# Nanobody recognition of a DUF1902 domain-containing protein from Pedobacter

A surface that mixes carboxylates with nonpolar side chains makes competing demands on a binder. Covering nonpolar groups is generally favorable, whereas taking water away from a carboxylate carries a cost that hydrogen bonds or opposite charges must repay. The site considered here, on a DUF1902 domain-containing protein from Pedobacter, poses this problem across several strands, the adjoining loops and a helical position.

The target sequence, which may be one domain of the protein, is: MKLSDYPSNKTVFSTIYVTRKNAPLTYVSIDEDGDIQALSDDEAEMEEAVIITVEQLLSIDPSLKTIDDIHNGASYDKDPESDIWVKS

The starting binder is a nanobody (VHH): QVQLQESGGGLVQPGGSLRLSCSASGSVYKIVLAGWYRQALGKQRELVANIWMIPRTRYIDSVKGRFTISRDNAKNMVYLQMNSLKPEDTAVYFCNALLVTRSNPTELYNYWGQGTQVTVSS

In silico complex, binder last:
Amino acid sequence: MKLSDYPSNKTVFSTIYVTRKNAPLTYVSIDEDGDIQALSDDEAEMEEAVIITVEQLLSIDPSLKTIDDIHNGASYDKDPESDIWVKS
Amino acid sequence: QVQLQESGGGLVQPGGSLRLSCSASGSVYKIVLAGWYRQALGKQRELVANIWMIPRTRYIDSVKGRFTISRDNAKNMVYLQMNSLKPEDTAVYFCNALLVTRSNPTELYNYWGQGTQVTVSS
């Protein structure tokens, strides 16, 4: 399964560092309920958390399209220098 | 209508341990980011530790190695295990949660508990 297989309006929990401050995305995870979390290495506080959509997430980091084994309970780390996602 | 309630505070000797608990009740769907903050007398409230829904934790330097934050998503509980307590850890400890309710799944809501006193005295 790919992230693009979700409805385009599927919610994603992220931070303003990813969405507004151009920090490299380094973590994507899907919990057992299917809820998606996409984070940078920045240490965000509560005022810095945001909700976006899968469509917005894929626009921010198109390298996420290379992940083809998405499932509930999965997590992925990216090396921001290589753009390679590795299942963690 | 969500409420956070802390428990587990009290008086302890230096070197002792306490476990704080925070219960989120009400129409909670998902706690996205939870944390413990503390406020010592005459000081500003400061972050102690926080935890994301997939466990990614952060600690301030003064508690690293002594405190452990954890969560139980099925029970909507957040915990702070505090070991090797020092007099400088004396404060009111507040639970904080950023969460999504069942009625508004596209909005994040911020809640605070009322606080629990931790006193470390010789």

Residues are numbered sequentially along each chain, not by an antibody scheme, and CDR1, CDR2 and CDR3 are the nanobody's recognition loops. All structures and outcomes here are computed predictions, untested by experiment. Each mutant of the binder is made from the best design so far, called the baseline, and is compared with it.

1. M53R+P105L leaves predicted binding essentially unchanged. In CDR2, Met53 rests against target Phe13, Asp35 and Gln37, and arginine exchanges this packing for a salt bridge to target Asp31. Binder Tyr29 also stops packing against target Asp35, while position 105 in CDR3 only grazes target Ile51 with either side chain. Gains and losses appear to balance, and the starting design remains the baseline.

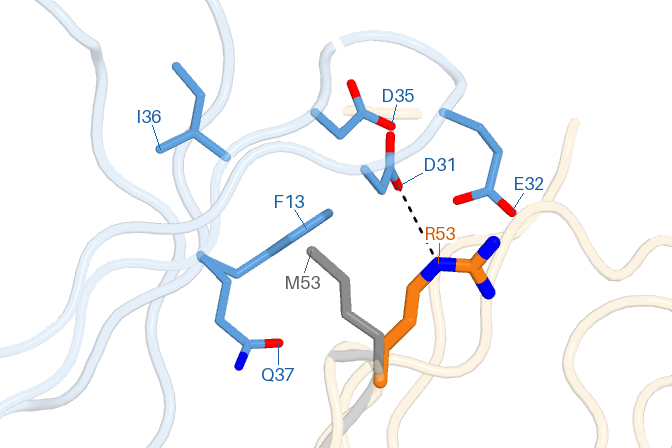
M53R near target Phe13, Asp31, Asp35 and Gln37, with the old side chain in gray, the new one in orange and target residues in blue. Each close-up shows one of several predicted models, with close polar atoms joined by dashes; the description keeps to bonds found in a majority of the models.

2. With W52Y+M53K, predicted affinity falls sharply. The smaller ring at CDR2 position 52 keeps contact with target Gln37 and Leu39 but trades Thr15 for Phe13. Binder Lys53 gives up the methionine's packing to pair with target Asp31, Asp33 and Asp35. Meanwhile binder Tyr29 loses its hold on Asp35, and binder Lys30 its salt bridge to Asp31, so the new charge may partly displace existing interactions. Neither mutation is kept.

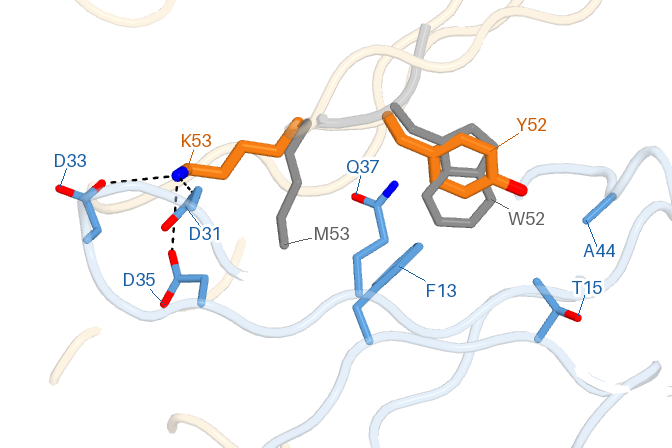
W52Y+M53K with target Phe13, Thr15, Asp31, Asp33, Asp35 and Gln37.

3. R56E+E107G is predicted to bind far worse and is set aside. Arg56 in CDR2 lies against target Tyr27 and Leu39 and hydrogen-bonds to the backbone of Ser40, whereas glutamate finds no steady partner. Binder position 107 is peripheral before and after. The likelier cause is therefore the charge reversal at 56, which removes contacts and brings a carboxylate toward an already acidic surface.

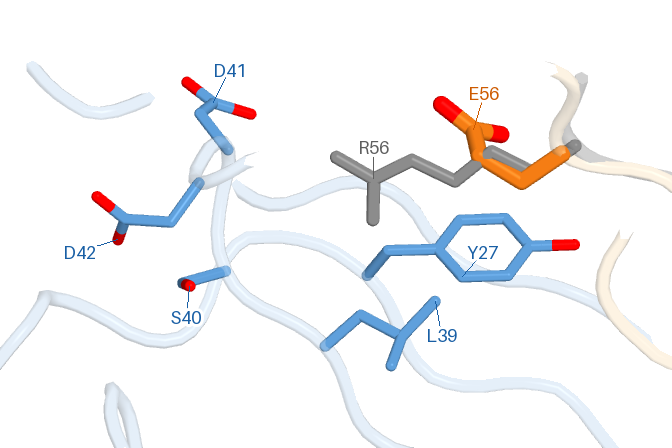
R56E beside target Tyr27, Leu39, Ser40, Asp41 and Asp42.

4. L33F+M53R is predicted to improve binding. In CDR1, Leu33 contacts target Glu45 and Met46, while phenylalanine covers Ala44 and Met46. Binder Arg53 replaces the methionine's packing with salt bridges to target Asp31, Asp33 and Asp35, and binder Trp52 gains target Ala49. These changes apparently outweigh the loss of binder Tyr29's contacts with Asp35 and binder Lys30's bridge to Asp31. Since M53R brings no gain in mutant 1, its value may depend on the accompanying mutation. This pair becomes the baseline.

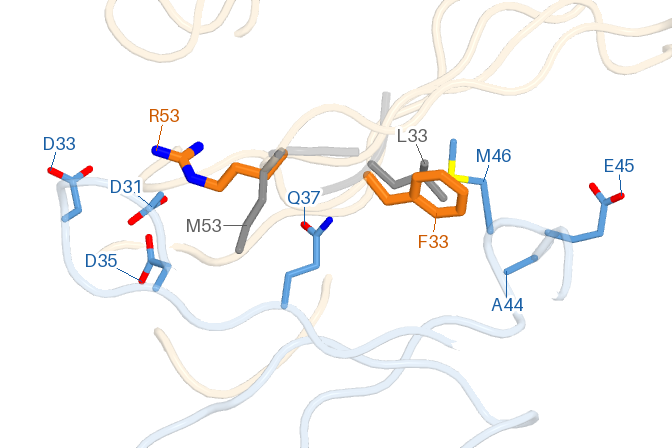
L33F+M53R with target Asp31, Asp33, Asp35, Ala44, Glu45 and Met46.

5. The predicted effect of R58N+N96L is strongly negative. Arg58 in CDR2 forms salt bridges with target Glu43 and Glu45, while Asn96 in CDR3 only brushes target Met46. The mutant cannot be placed reliably on the target, so its contacts are unknown. Removing the positive charge that complements this acidic loop is a plausible cause. The baseline stands.

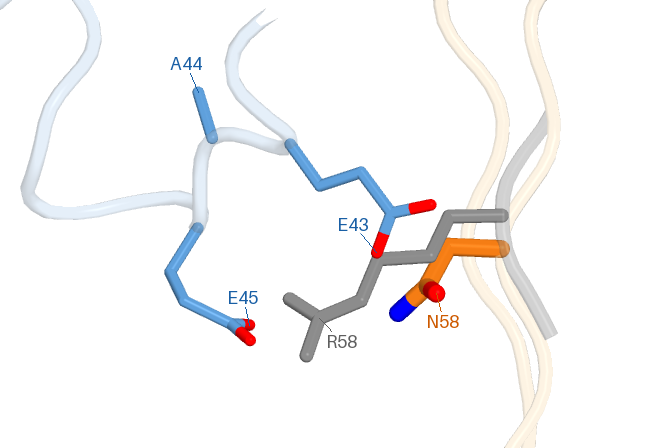
R58N and target Glu43, Ala44 and Glu45.

6. N96F+V100M is predicted to bind about as well as the baseline. Both CDR3 positions go from glancing contact to fuller packing, Phe96 against target Met46 and Met100 against target Phe13 and Ile51. Binder Tyr37 gains a hydrogen bond to target Glu45, although binder Arg53 loses its bridge to target Asp31. Added contact need not raise predicted affinity, and the pair is not retained.

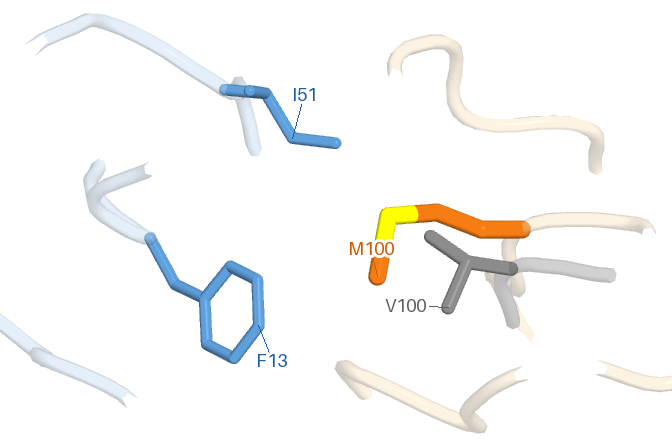
V100M with target Phe13 and Ile51.

7. K30P+V32L greatly reduces predicted binding. In the baseline's CDR1, Lys30 pairs with target Asp35 and Val32 sits against target Phe13. No dependable arrangement of the mutant complex emerges. Proline removes a charge and restricts the backbone, and leucine needs more room than valine, so either could disturb the loop. Both are discarded.

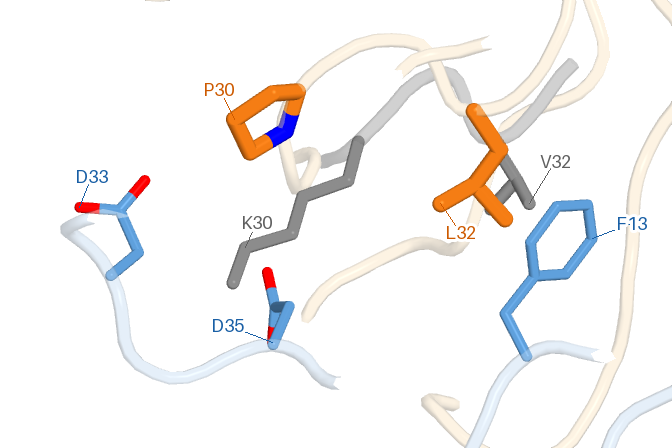
K30P+V32L with target Phe13, Asp33 and Asp35.

8. For I54N+L98I, predicted affinity falls steeply. Ile54 in CDR2 fits against target Ser29, Ile30, Asp31 and Gln37. Asparagine makes backbone hydrogen bonds with target Tyr27 and Gln37 but preserves only the packing against Ser29. Binder position 98 contacts target Met46 as either isomer, which suggests that lost nonpolar contact at 54 is the larger cost. The baseline is kept.

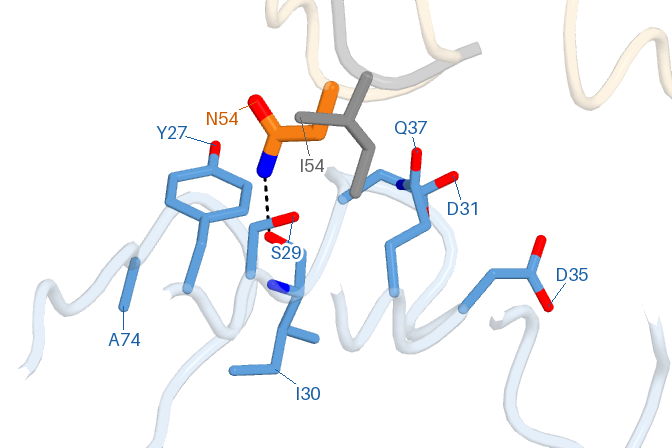
I54N among target Tyr27, Ser29, Ile30, Asp31 and Gln37.

9. T106D+L108A is predicted to impair binding severely. Leu108 in CDR3 covers target Ala49, Val50 and Ile51, a nonpolar stretch of strand that alanine is probably too short to shield. Binder Asp106 largely loses the threonine's contact with target Thr11. Salt bridges to the target's aspartates also shift from binder Arg53 toward binder Lys30. Both mutations thin the CDR3 packing, and neither is carried forward.

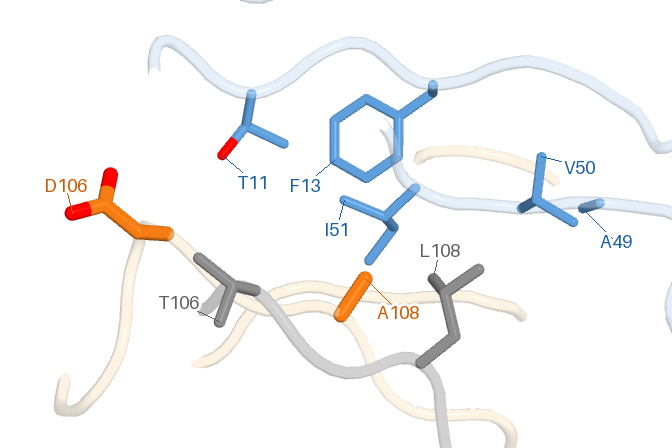
T106D+L108A with target Thr11, Phe13, Ala49, Val50 and Ile51.

10. K30Y+L98R has a large negative predicted effect and is dropped. Binder Tyr30 lies against target Phe13 in place of the lysine's pairing with Asp35, and binder Arg53 loses its bridges to target Asp31 and Asp33. Binder Arg98 keeps the leucine's contact with target Met46, extends to Glu47 and Ala49, and hydrogen-bonds to the target backbone. These additions seem not to repay the weaker pairing at the aspartates and the possible cost of desolvating arginine.

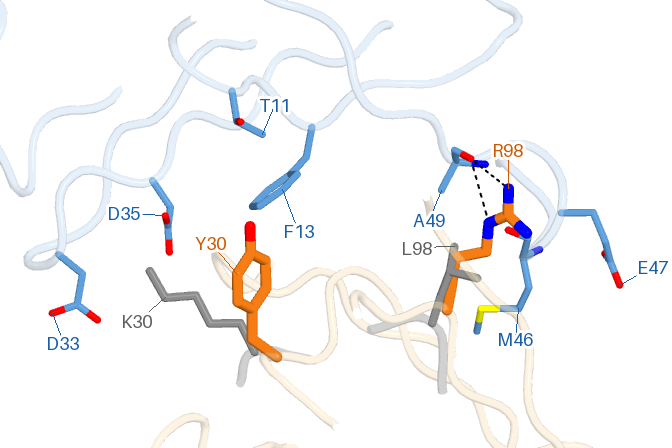
K30Y+L98R with target Phe13, Asp35, Met46, Glu47 and Ala49.

11. Predicted binding is much reduced by K30L+F33Y. Leucine cannot reproduce the salt bridge from binder Lys30 to target Asp35, and tyrosine adds a hydroxyl to a ring that rests on target Ala44 and Met46. Either change could be costly, but the mutant's placement is too uncertain for contacts to explain the result. The baseline does not change.

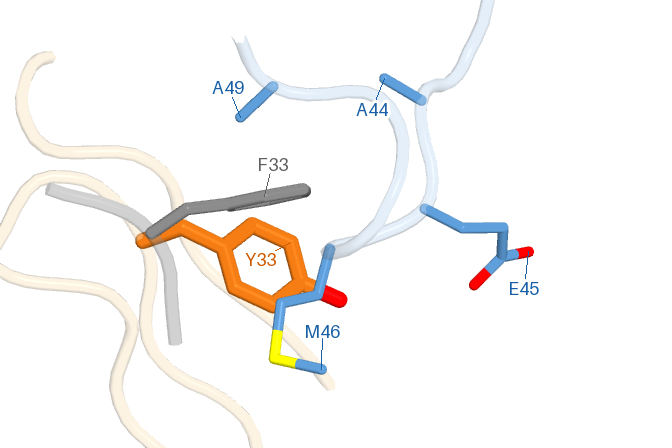
F33Y near target Ala44, Glu45, Met46 and Ala49.

12. With F33L+R53F, predicted affinity rises. Binder position 33 returns to leucine and now makes only light contact around target Met46. Binder Phe53 gives up the arginine's salt bridges and lies against target Phe13, Asp31, Asp35 and Gln37. Binder Tyr29 recovers its hydrogen bond and packing with target Asp35, and binder Lys30 its bridge to target Asp31. The ring plausibly fills this space while leaving CDR1 to satisfy the carboxylates. This mutant becomes the baseline and differs from the start only by M53F.

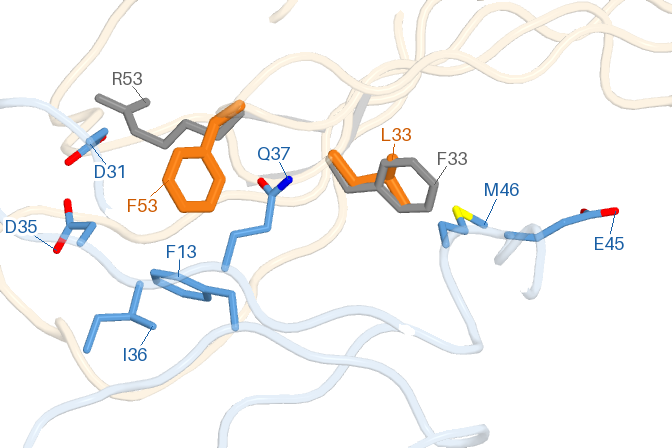
F33L+R53F with target Phe13, Asp31, Asp35, Gln37, Glu45 and Met46.

13. N96F+N110V makes no appreciable difference to predicted binding. Both CDR3 asparagines only skim target Met46, and both nonpolar replacements settle against it. As in mutant 6, extra packing around this methionine brings no clear benefit, for reasons the contacts do not reveal. The asparagines stay.

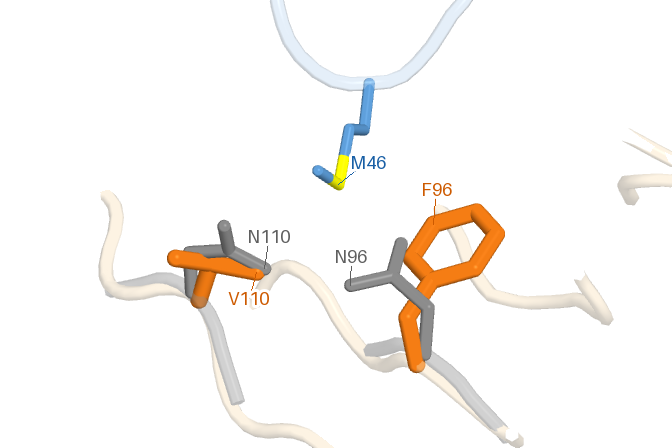
N96F+N110V beside target Met46.

14. V32G+N96E is predicted to bind much worse. Glycine removes most of binder Val32's contact with target Phe13 and may loosen CDR1. Binder Glu96 lies closer against target Met46 than asparagine does, but gains no salt bridge to offset its charge. Binder Leu47 also loses contact with target Glu45. Either mutation could account for the decline, and neither is adopted.

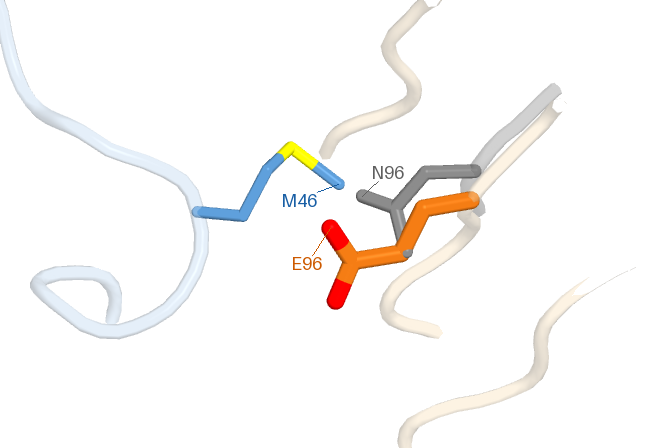
N96E beside target Met46.

15. Y29P+N50D lowers predicted affinity substantially. Proline abolishes binder Tyr29's hydrogen bond and packing with target Asp35. In CDR2, Asn50 hydrogen-bonds to the backbone of target Ala44, whereas aspartate scarcely reaches that residue. Aspartate lacks the amide's donor group and puts negative charge near the acidic loop, so both mutations may contribute. The baseline is retained.

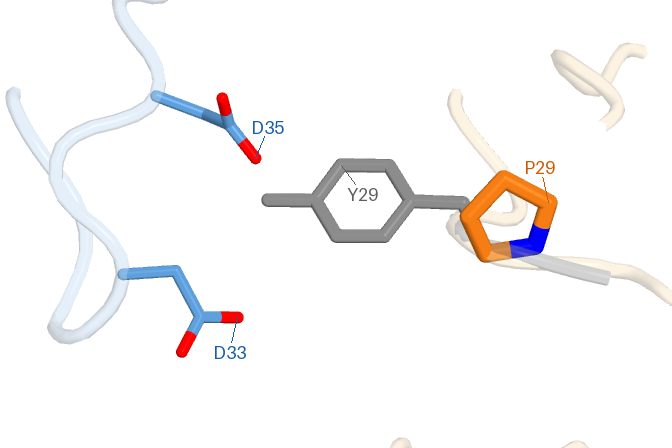
Y29P with target Asp33 and Asp35.

16. I54H+N110L is predicted to impair binding. Binder His54 keeps the backbone hydrogen bond to target Gln37 and adds a hydrogen bond to Tyr27, but loses the isoleucine's packing against Ile30 and Gln37. Binder Leu110 makes fuller contact with target Met46, as valine does in mutant 13 with no net effect. A poorer fit at 54 is thus the likelier explanation, and the pair is set aside.

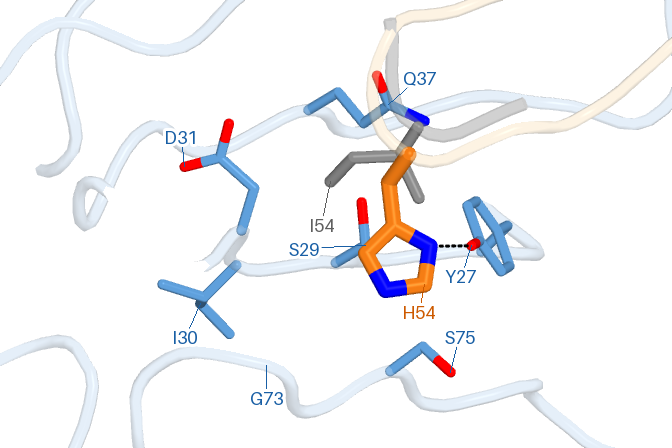
I54H among target Tyr27, Ser29, Ile30, Asp31 and Gln37.

17. For F53Y+I54L, the predicted effect is strongly negative. Binder Tyr53 hydrogen-bonds to target Asp31 but no longer lies against Phe13, Asp35 or Gln37. Binder Leu54 loses contact with target Ile30 and the backbone hydrogen bond to Gln37. An added hydroxyl and a shifted branch are small changes, which suggests that this part of CDR2 depends on a close match of shape. Neither is kept.

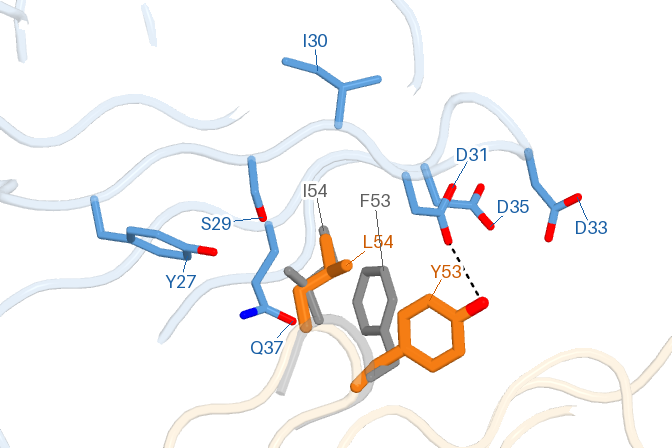
F53Y+I54L with target Ser29, Ile30, Asp31, Asp35 and Gln37.

18. Y29F+L108I reduces predicted binding by a wide margin. Without its hydroxyl, binder residue 29 cannot hydrogen-bond to target Asp35 and hardly contacts it. Binder Ile108 still covers target Ala49, Val50 and Ile51 but loses the leucine's contact with Phe13. Each mutation removes a specific interaction, though their shares of the loss cannot be separated. The baseline stands.

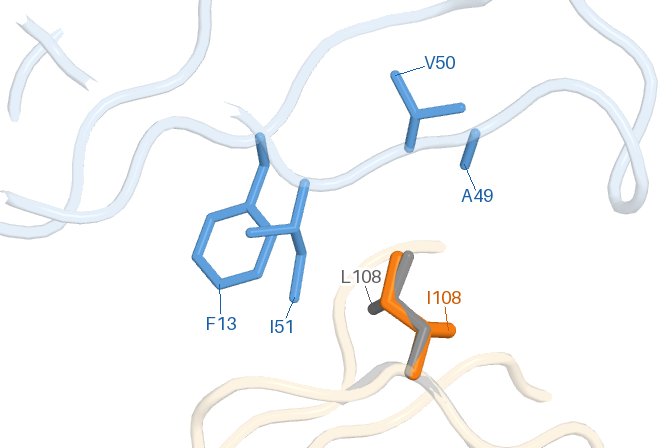
L108I with target Phe13, Ala49, Val50 and Ile51.

The best design overall is mutant 12: QVQLQESGGGLVQPGGSLRLSCSASGSVYKIVLAGWYRQALGKQRELVANIWFIPRTRYIDSVKGRFTISRDNAKNMVYLQMNSLKPEDTAVYFCNALLVTRSNPTELYNYWGQGTQVTVSS

Its interface is modelled with confidence, and it is predicted to bind far better than the starting nanobody. Because L33F is reversed along the way, this net gain belongs to M53F alone.

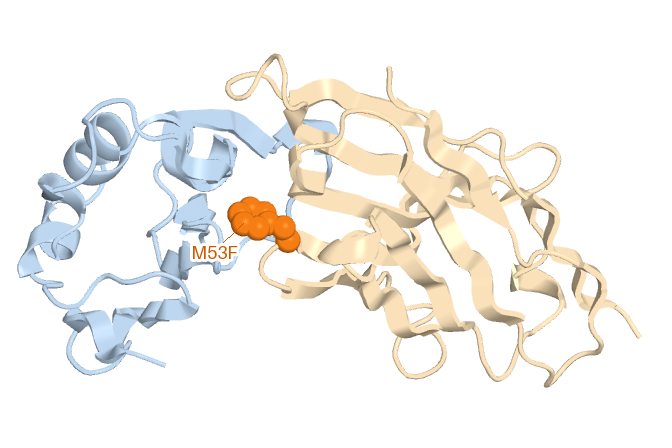
The final complex, with the target in pale blue, the binder in pale orange and the side chain changed by M53F as orange spheres.

The predictions favor a binder that packs CDR2 closely against the target's strands. Phenylalanine suits binder position 53, where it reaches target Phe13 and Gln37, even though the nearby aspartates might suggest a positive charge. Isoleucine suits position 54, where every replacement tried loses target Ile30. Binder Trp52 extends this packing to target Thr15 and Leu39, binder Val32 and Leu108 contact target Phe13, and Leu108 also covers the target strand from Ala49 to Ile51.

Around this packing, the predictions favor well-placed donors and positive charges: binder Tyr29 and Lys30 for the aspartate cluster, Asn50 for the backbone of target Ala44, Arg58 for target Glu43 and Glu45, and Arg56 beside target Tyr27. These preferences are inferred from paired mutations and are less certain than the benefit of Phe53. The predictions disfavor new carboxylates facing this acidic site, proline at binder position 29 or 30, and smaller side chains at the nonpolar contacts, and they show no clear reward for added nonpolar bulk at binder positions 96 and 110. Even conservative mutations call for caution where a hydroxyl or a branch point sets the fit.